Substitutions in a minibinder against replication initiator protein A

The target is replication initiator protein A from Desulfovibrionaceae.

Target sequence: MYDDDMPVEGWMGQGWAPGGTDALTQKECAFLSLPPELFFASELFQGQYVRRRVRVRDYPIQSTCAHRTLHYTGVRLDQFDQDVFLACAARFPRQKSSAPCTRKMDLRGLAREVLKRAGTTDRRRVAESLRRLESGRIKIRDGRFTCYLQPIQKALFDDKAGFCLIELNPEMLISLQRLDNLQGFVRERFQLPKVSMDRWLHGVMHYSDRICIPFSGLPALSGNAQAVPVQVEESVNRLRTSVSLYRLSLGEGGLEISRQARAGGERR

Starting binder sequence: MSREEIKRVVRFFAGYLEMEDPELIRRLLEIDTDDIDELIRRIMEEFPELADDMLEFVPFFKEAERRRRR

Structure prediction before any mutation:
């Protein structure tokens, strides 16, 4: 029993949407996937490529998910860990239920995709990221309910063969698969510059329905103290010319995510 | 072991083999037991084409689990 000491409670439906008093009566705990804003419009995966890792216990995570609190225990995650997690997730077929998902991951292939190199050091960095994703514990509270989860439920390494047999968290995978084309999203992410805020904003753009984020709130929400207006504007400008669908705009005091996607780049 | 833990072992076994056949995975998951030795016996008897793979997988799984808990 992998998580015997950690109770698993289902989501209460529209936890980020106010006024959902009937979530339990809908008997939709098995329907409920985690809102993807927990992984993208939040500091769960810090919007930076950190130089030094820190271990935390019950650390409060900023997110845009209303009526929910997030706490993290483990080694803090960043955009490199999100790169690795998304590369793994894109290799899974679409899920129809919350059944656990396992798949063999070639460490050279992951490193080649994430780092564009597959040497011994590169494979070790990927393996260390997989171990961080397995050891991390996310506590999500929604008033009445508490949910505990890990991004990777279990990772079993074969050092000789150079692979990792991975079980992804099925609730997180299903949440990611709310996009019609997860593989395309991940491919596009890896075509972006290795600039953490570009990739963080790219995820926000695809997974947030509609958000207004003041410039003053972006450093805390992204977990990046350097996410100041000029840096955010540079990231937005790069994204506008780099993606096929574009949903960001800069308003008077902040960043807006529009519901209606526009073709990015040079298309007119 | 619980029945759910046994189903998890089956899922890891399928992943280890890179099994893509959903019908084969479904048949493996239909093995209803809470005993790992019974699971092994059932797979060797009912899926003889997988028997050698199962014998290879079990030591790997047990060793990898042991190392993971350290």
């Amino acid at each position: 029993m992998y998580d015997d000491d950690m109770p698993v409670e289902g989501w209460m439906g529209q936890g980020w949407a106010p006024g959902g008093t009937d979530a339990l009566t809908q008997k939709e705990c098995a329907f409920l996937s985690l809102p993807p804003e927990l992984f993208f419009a939040s500091e769960l995966f810090q919007g930076q490529y950190v130089r030094r890792r820190v271990r935390v216990r019950d650390y409060p995570i900023q997110s845009t998910c209303a009526h929910r609190t997030l706490h993290y225990t483990g080694v803090r995650l960043d955009q490199f860990d999100q790169d690795v997690f998304l590369a793994c997730a894109a290799r899974f077929p679409r899920q129809k239920s919350s059944a656990p998902c396992t798949r063999k991951m070639d460490l050279r292939g992951l490193a080649r995709e994430v780092l564009k190199r597959a040497g011994t050091t590169d494979r070790r960095r990927v393996a260390e990221s997989l171990r961080r994703l397995e050891s991390g514990r996310i506590k999500i509270r929604d008033g009445r309910f508490t949910c505990y989860l890990q991004p990777i439920q279990k990772a079993l390494f074969d050092d000789k063969a150079g692979f990792c047999l991975i079980e992804l968290n099925p609730e997180m995978l299903i949440s990611l698969q709310r996009l019609d084309n997860l593989q395309g999203f991940v491919r596009e992410r890896f075509q972006l510059p290795k600039v953490s805020m570009d990739r963080w904003l790219h995820g926000v753009m695809h997974y947030s329905d509609r958000i207004c984020i003041p410039f003053s709130g972006l450093p805390a929400l992204s977990g990046n103290a350097q996410a100041v207006p000029v840096q955010v504007e540079e990231s937005v400008n790069r994204l506008r010319t780099s993606v096929s669908l574009y949903r960001l705009s800069l308003g008077e005091g902040g960043l807006e995510i529009s519901r209606q996607a526009r073709a990015g780049g040079e298309r007119r | 072991m619980s029945r759910e833990e046994i189903k998890r072992v089956v899922r890891f076994f399928a992943g280890y083999l890179e099994m893509e056949d959903p019908e084969l995975i479904r048949r493996l998951l239909e093995i209803d037991t809470d005993d790992i030795d019974e699971l092994i016996r059932r797979i060797m008897e009912e899926f003889p084409e997988l028997a050698d793979d199962m014998l290879e997988f079990v030591p790997f799984f047990k060793e990898a689990e042991r190392r993971r808990r350290r």

All structures and outcomes here are computed predictions, not measurements, and real binding may differ.

1. Problem: What does Y16K, in the binder's first helix, do? Solution: Predicted binding is much weaker. Y16 rests against target F163 and L165 and makes a backbone hydrogen bond with target K104, whereas the lysine variant cannot be placed reliably. A flexible, charged side chain probably replaces the ring poorly on this nonpolar patch.

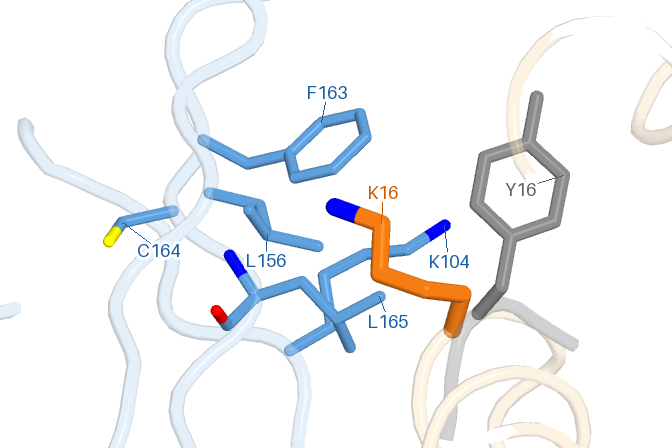
Y16K overlaid on the parent's pose, with the old side chain gray, the new one orange and target residues, including K104, F163 and L165, blue. Dashes in these pictures mark polar contacts in a single prediction; some don't hold up in repeat predictions, and the text doesn't count them.

2. Problem: How does F60M, in binder helix 4, compare with the starting sequence? Solution: It is predicted to diminish binding. F60 lies against target D158 and F163; with methionine, the binding arrangement is uncertain. Methionine is also nonpolar, so the flat ring's shape may matter.

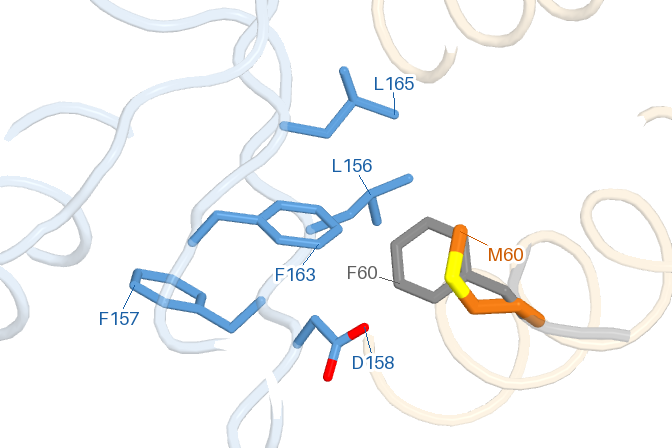
F60M overlaid on the parent's pose, near target D158 and F163.

3. Problem: What follows from F61Y, one position along? Solution: The substitution is computed to be favorable, and this variant becomes the parent sequence. Tyrosine preserves phenylalanine's contact with target L156 and adds a hydrogen bond to target K154, a likely source of the gain.

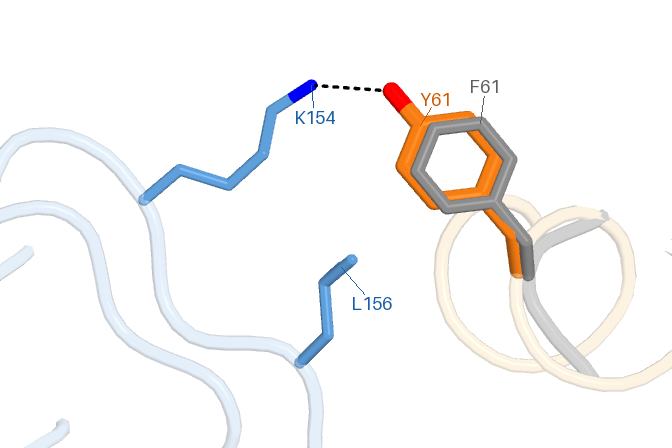
F61Y beside target K154 and L156.

4. Problem: How does the same exchange fare next door, as F60Y? Solution: It is predicted to destabilize the complex greatly. In the current parent sequence, F60 nestles among target L156, D158, F163 and L165, but the variant has no dependable placement. The site may lack room for a hydroxyl or bury it without a partner.

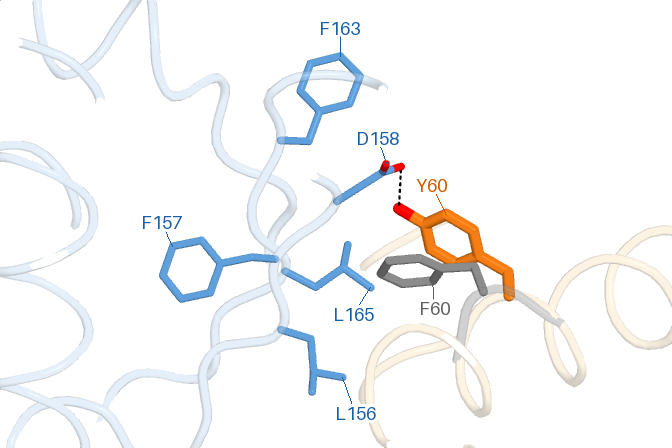
F60Y with target L156, D158, F163 and L165.

5. Problem: What is the effect of Y61E in binder helix 4? Solution: The predicted effect is strongly negative. Y61 engages both K154 and L156 of the target, and without it the modelled complex is unreliable. Glutamate could in principle pair with lysine, but presumably cannot cover the leucine as a ring does.

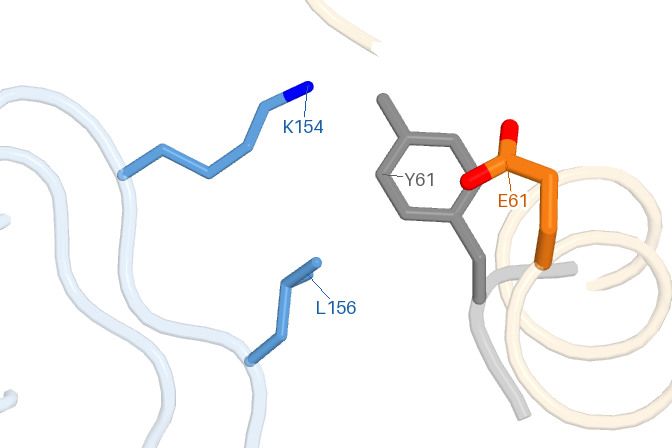
Y61E overlaid on the parent's pose, near target K154 and L156.

6. Problem: R67E reverses a charge near the end of binder helix 4. What happens? Solution: Predicted binding is stronger, and the substitution is carried forward. R67 only grazes target D159, and E67 has no lasting target contact. Binder R8 gains a hydrogen bond to the backbone of target Q153, but the local contacts do not explain the improvement.

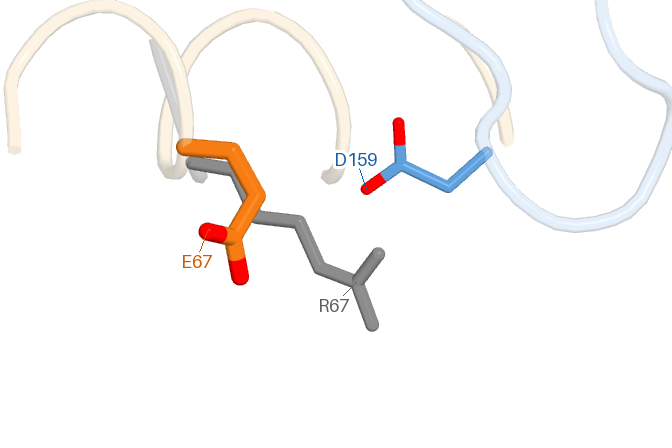
R67E near target D159.

7. Problem: How does the binder respond to G15A in helix 1 together with I40A in helix 3? Solution: The pair is predicted to boost binding greatly, and both enter the parent sequence. G15 merely brushes target T102, R103, K104 and L165, while A15 settles against T102 and R103. Position 40 makes no steady target contact in either form. Binder I25 and E65 lose contact with target P100 and L156, respectively. The methyl at 15 may fill a small gap and steady the helix, although neither substitution is tested alone.

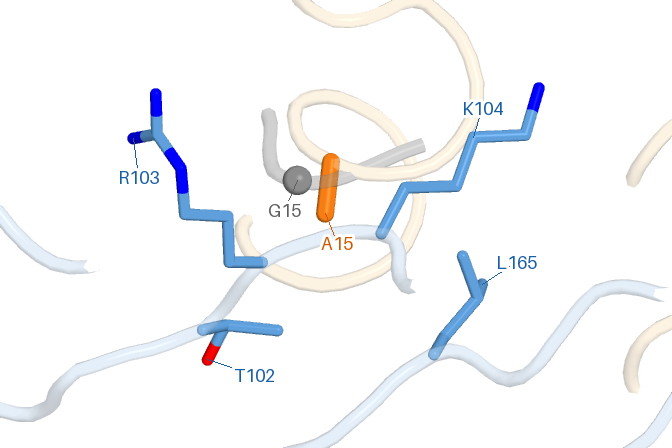
G15A with target T102, R103, K104 and L165.

8. Problem: What does F12L do in binder helix 1? Solution: It is computed to be unfavorable. Leucine retains the ring's contacts with target T102, K154, L156 and L165 but no longer reaches E167. The hydrogen bonds from binder R8 to target Q153 and binder Y61 to target K154 also disappear. The smaller side chain seems to fill this site less completely.

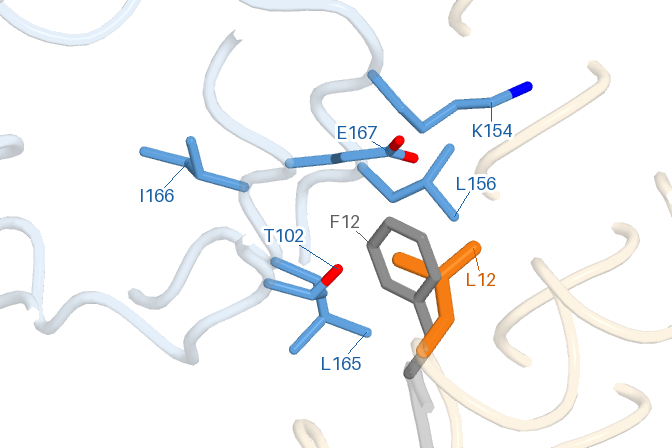
F12L among target T102, K154, L156, L165 and E167.

9. Problem: What comes of A15D in the same helix? Solution: Predicted binding is far weaker. Aspartate keeps alanine's contacts with target T102 and R103, adding hydrogen bonds to T102 and the R103 backbone. Binder F12 reaches target I166 and binder E18 forms a salt bridge with target K104, while R8 loses its bond to target Q153. The cost of stripping water from a charge in a tight space may outweigh the added contacts.

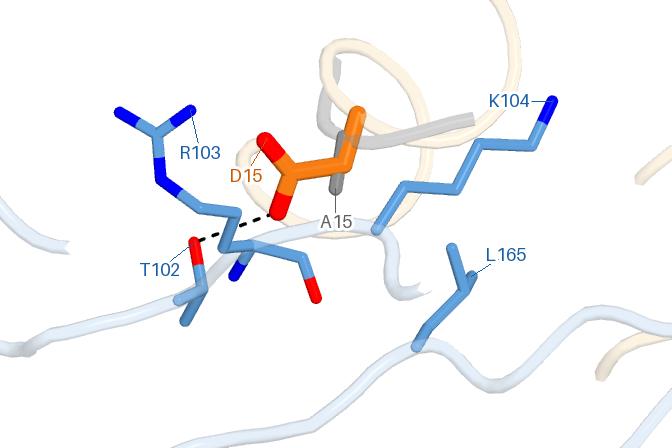
A15D beside target T102, R103 and K104.

10. Problem: How does F60I in binder helix 4 fare? Solution: It is predicted to diminish binding sharply. F60 now touches target F157, D158, F163 and L165, of which isoleucine keeps only D158. Binder E18 gains a salt bridge to target K104, and R8's bond to target Q153 is lost. A branched aliphatic group apparently cannot span the ring's nonpolar site.

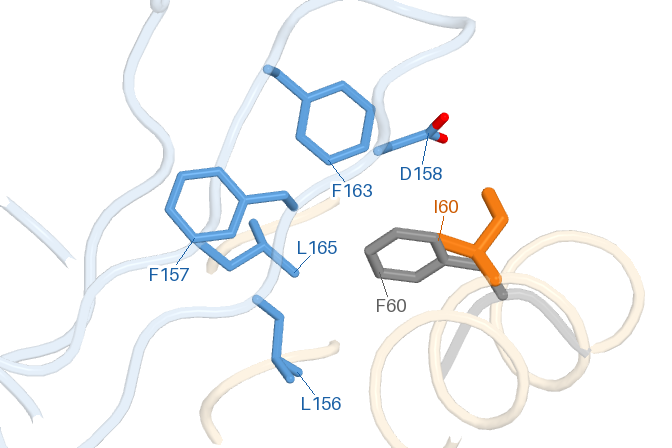
F60I with target F157, D158, F163 and L165.

11. Problem: What is the result of P22E in binder helix 2? Solution: Predicted binding is essentially unchanged, and the parent sequence stays. Neither residue holds a steady target contact, which probably explains the tolerance. Binder E65 picks up a contact with target L156 without evident benefit.

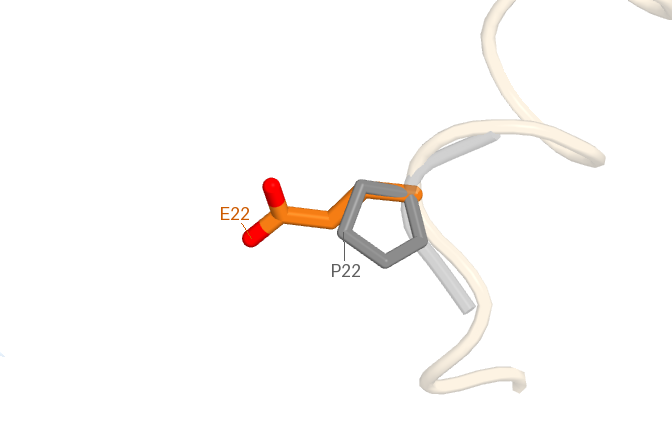
P22E, with no target residue near enough to draw.

12. Problem: What happens when R8K and F12E are combined in binder helix 1? Solution: The pair is computed to be highly unfavorable. In the parent sequence, R8 bonds to the target Q153 backbone, leans on K154 and forms a salt bridge with E167, while F12 covers the neighboring target surface, including L156 and L165. The variant yields no trustworthy arrangement. Placing glutamate near those leucines and acidic E167 is a plausible cause, but the two effects cannot be separated.

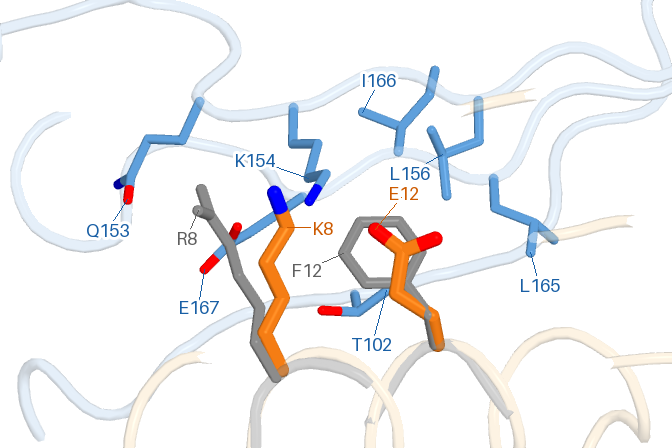
R8K and F12E overlaid on the parent's pose, near target Q153, K154, L156, L165 and E167.

13. Problem: How does E65Q in binder helix 4 affect the complex? Solution: It is predicted to destabilize the complex. The salt bridge with target K154 becomes a hydrogen bond, and binder R8 and Y61 lose their bonds to target Q153 and K154, respectively. The negative charge may help hold that lysine in place for its other partners.

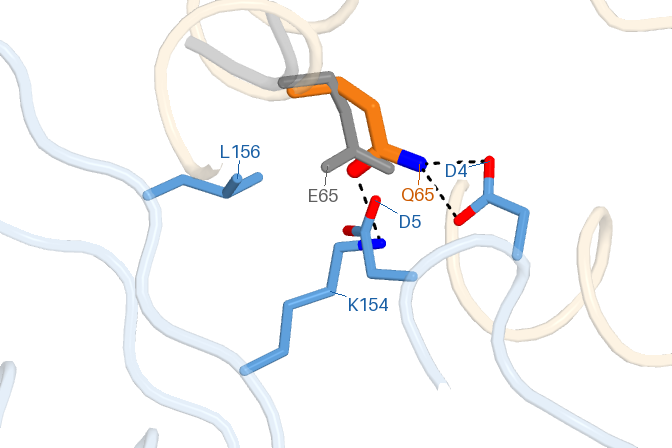
E65Q near target K154 and L156.

14. Problem: What do F12Y in binder helix 1 and E65G in helix 4 do together? Solution: The predicted effect is strongly negative. Y12 keeps most of the ring's packing and hydrogen-bonds to target E167 and the K154 backbone. G65, however, gives up the salt bridge to target K154 and only skims L156, and R8's bond to target Q153 goes. Glycine may also loosen the helix, though either substitution could be responsible.

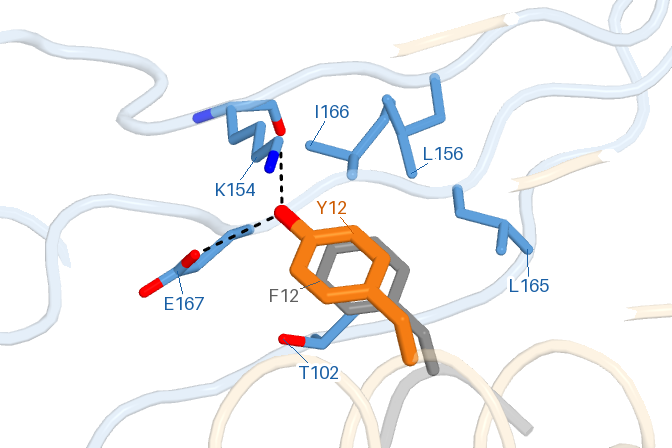
F12Y among target T102, K154, L156, L165 and E167.

15. Problem: How does a variant with R8E in binder helix 1 and E18L in the following loop compare? Solution: Predicted binding is weaker. E8 forms a salt bridge with target K154, replacing a like-charge pairing, but loses arginine's bond to target Q153 and faces its former partner E167 with the same charge. Position 18 touches target K104 either way, and binder F12 gains contact with target I166. Repulsion from E167 may contribute, but E18L could too.

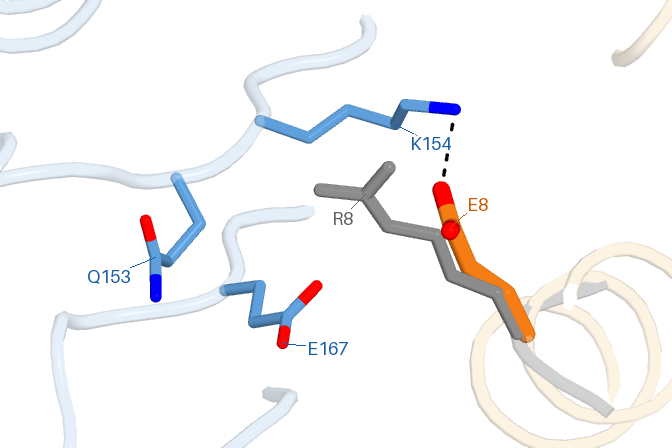
R8E with target Q153, K154 and E167.

16. Problem: What does M44R in binder helix 3 do? Solution: The computed effect is about neutral, and it is not carried forward. Neither side chain steadily engages the target. Binder R8 loses its bond to target Q153 here as well, suggesting that this bond alone counts for little.

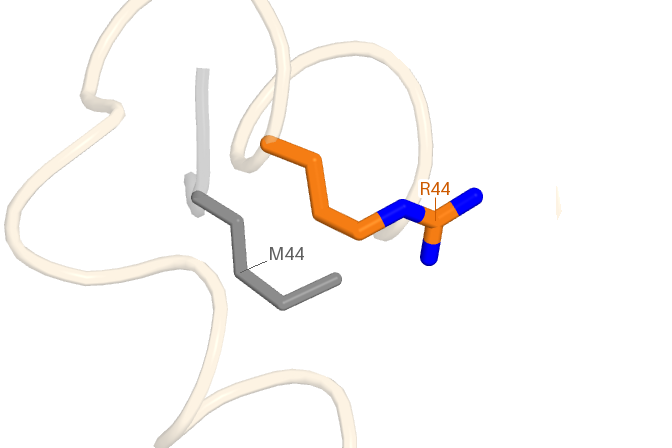
M44R, with no target residue within drawing range.

17. Problem: What is the outcome of F60L in binder helix 4? Solution: Predicted binding is much weaker. Like isoleucine, leucine holds on to target D158 but lets go of F157, F163 and L165, and R8's bond to target Q153 is absent. Nonpolar character alone again appears insufficient.

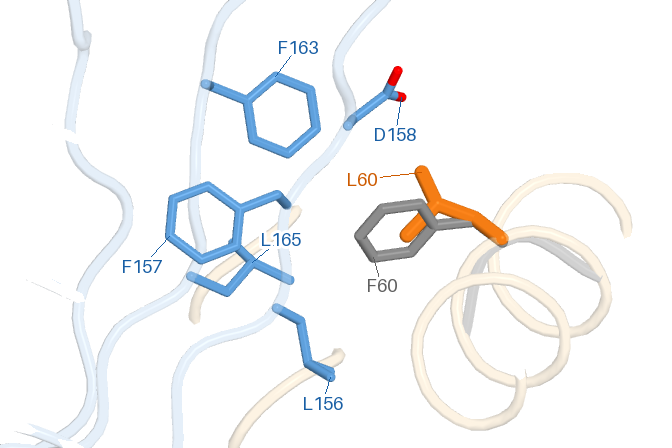
F60L beside target F157, D158, F163 and L165.

18. Problem: How does A15Q in binder helix 1 fare? Solution: It is predicted to destabilize the complex severely. Glutamine still touches target T102 and R103 and adds a hydrogen bond to the K104 backbone. Binder F12 gains target I166 and E18 forms a salt bridge with target K104, but binder F60 loses target F163 and R8 its bond to target Q153. The longer side chain may nudge the binder out of its close fit.

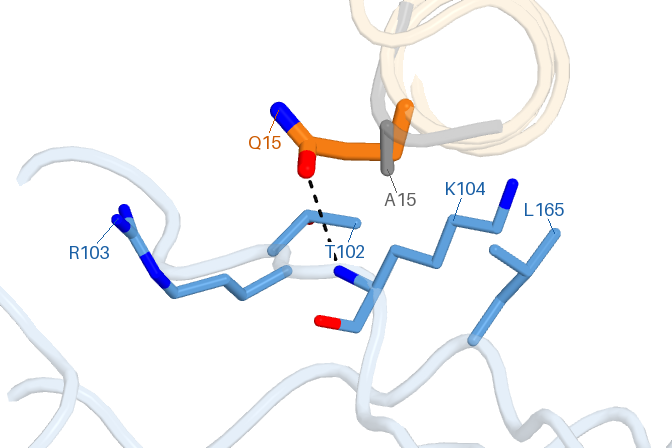
A15Q with target T102, R103, K104 and L165.

The best variant overall comes from problem 7 and carries G15A, I40A, F61Y and R67E. Its interface is modelled with confidence, and its predicted binding is far stronger than that of the starting sequence.

Final binder sequence: MSREEIKRVVRFFAAYLEMEDPELIRRLLEIDTDDIDELARRIMEEFPELADDMLEFVPFYKEAERERRR

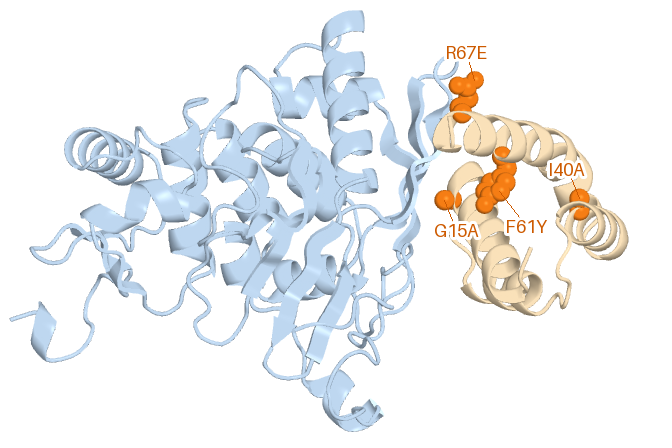
The final complex, with the target pale blue, the binder pale orange and side chains that differ from the start as orange spheres.

The predictions favor a binder whose helices 1 and 4 lay aromatic rings over the target's strands around L156, F163 and L165. Binder position 60 prefers phenylalanine to methionine, isoleucine, leucine or tyrosine. Phenylalanine does best at 12, and tyrosine at 16 and at 61, where it also bonds to target K154. Around this core, the favored design pairs binder E65 with target K154 and binder R8 with target E167, keeps a small alanine at 15, and has glutamate rather than arginine at 67. The predictions argue against putting charges in place of the rings, neutralizing E65, or placing larger polar residues at 15, even when these add hydrogen bonds.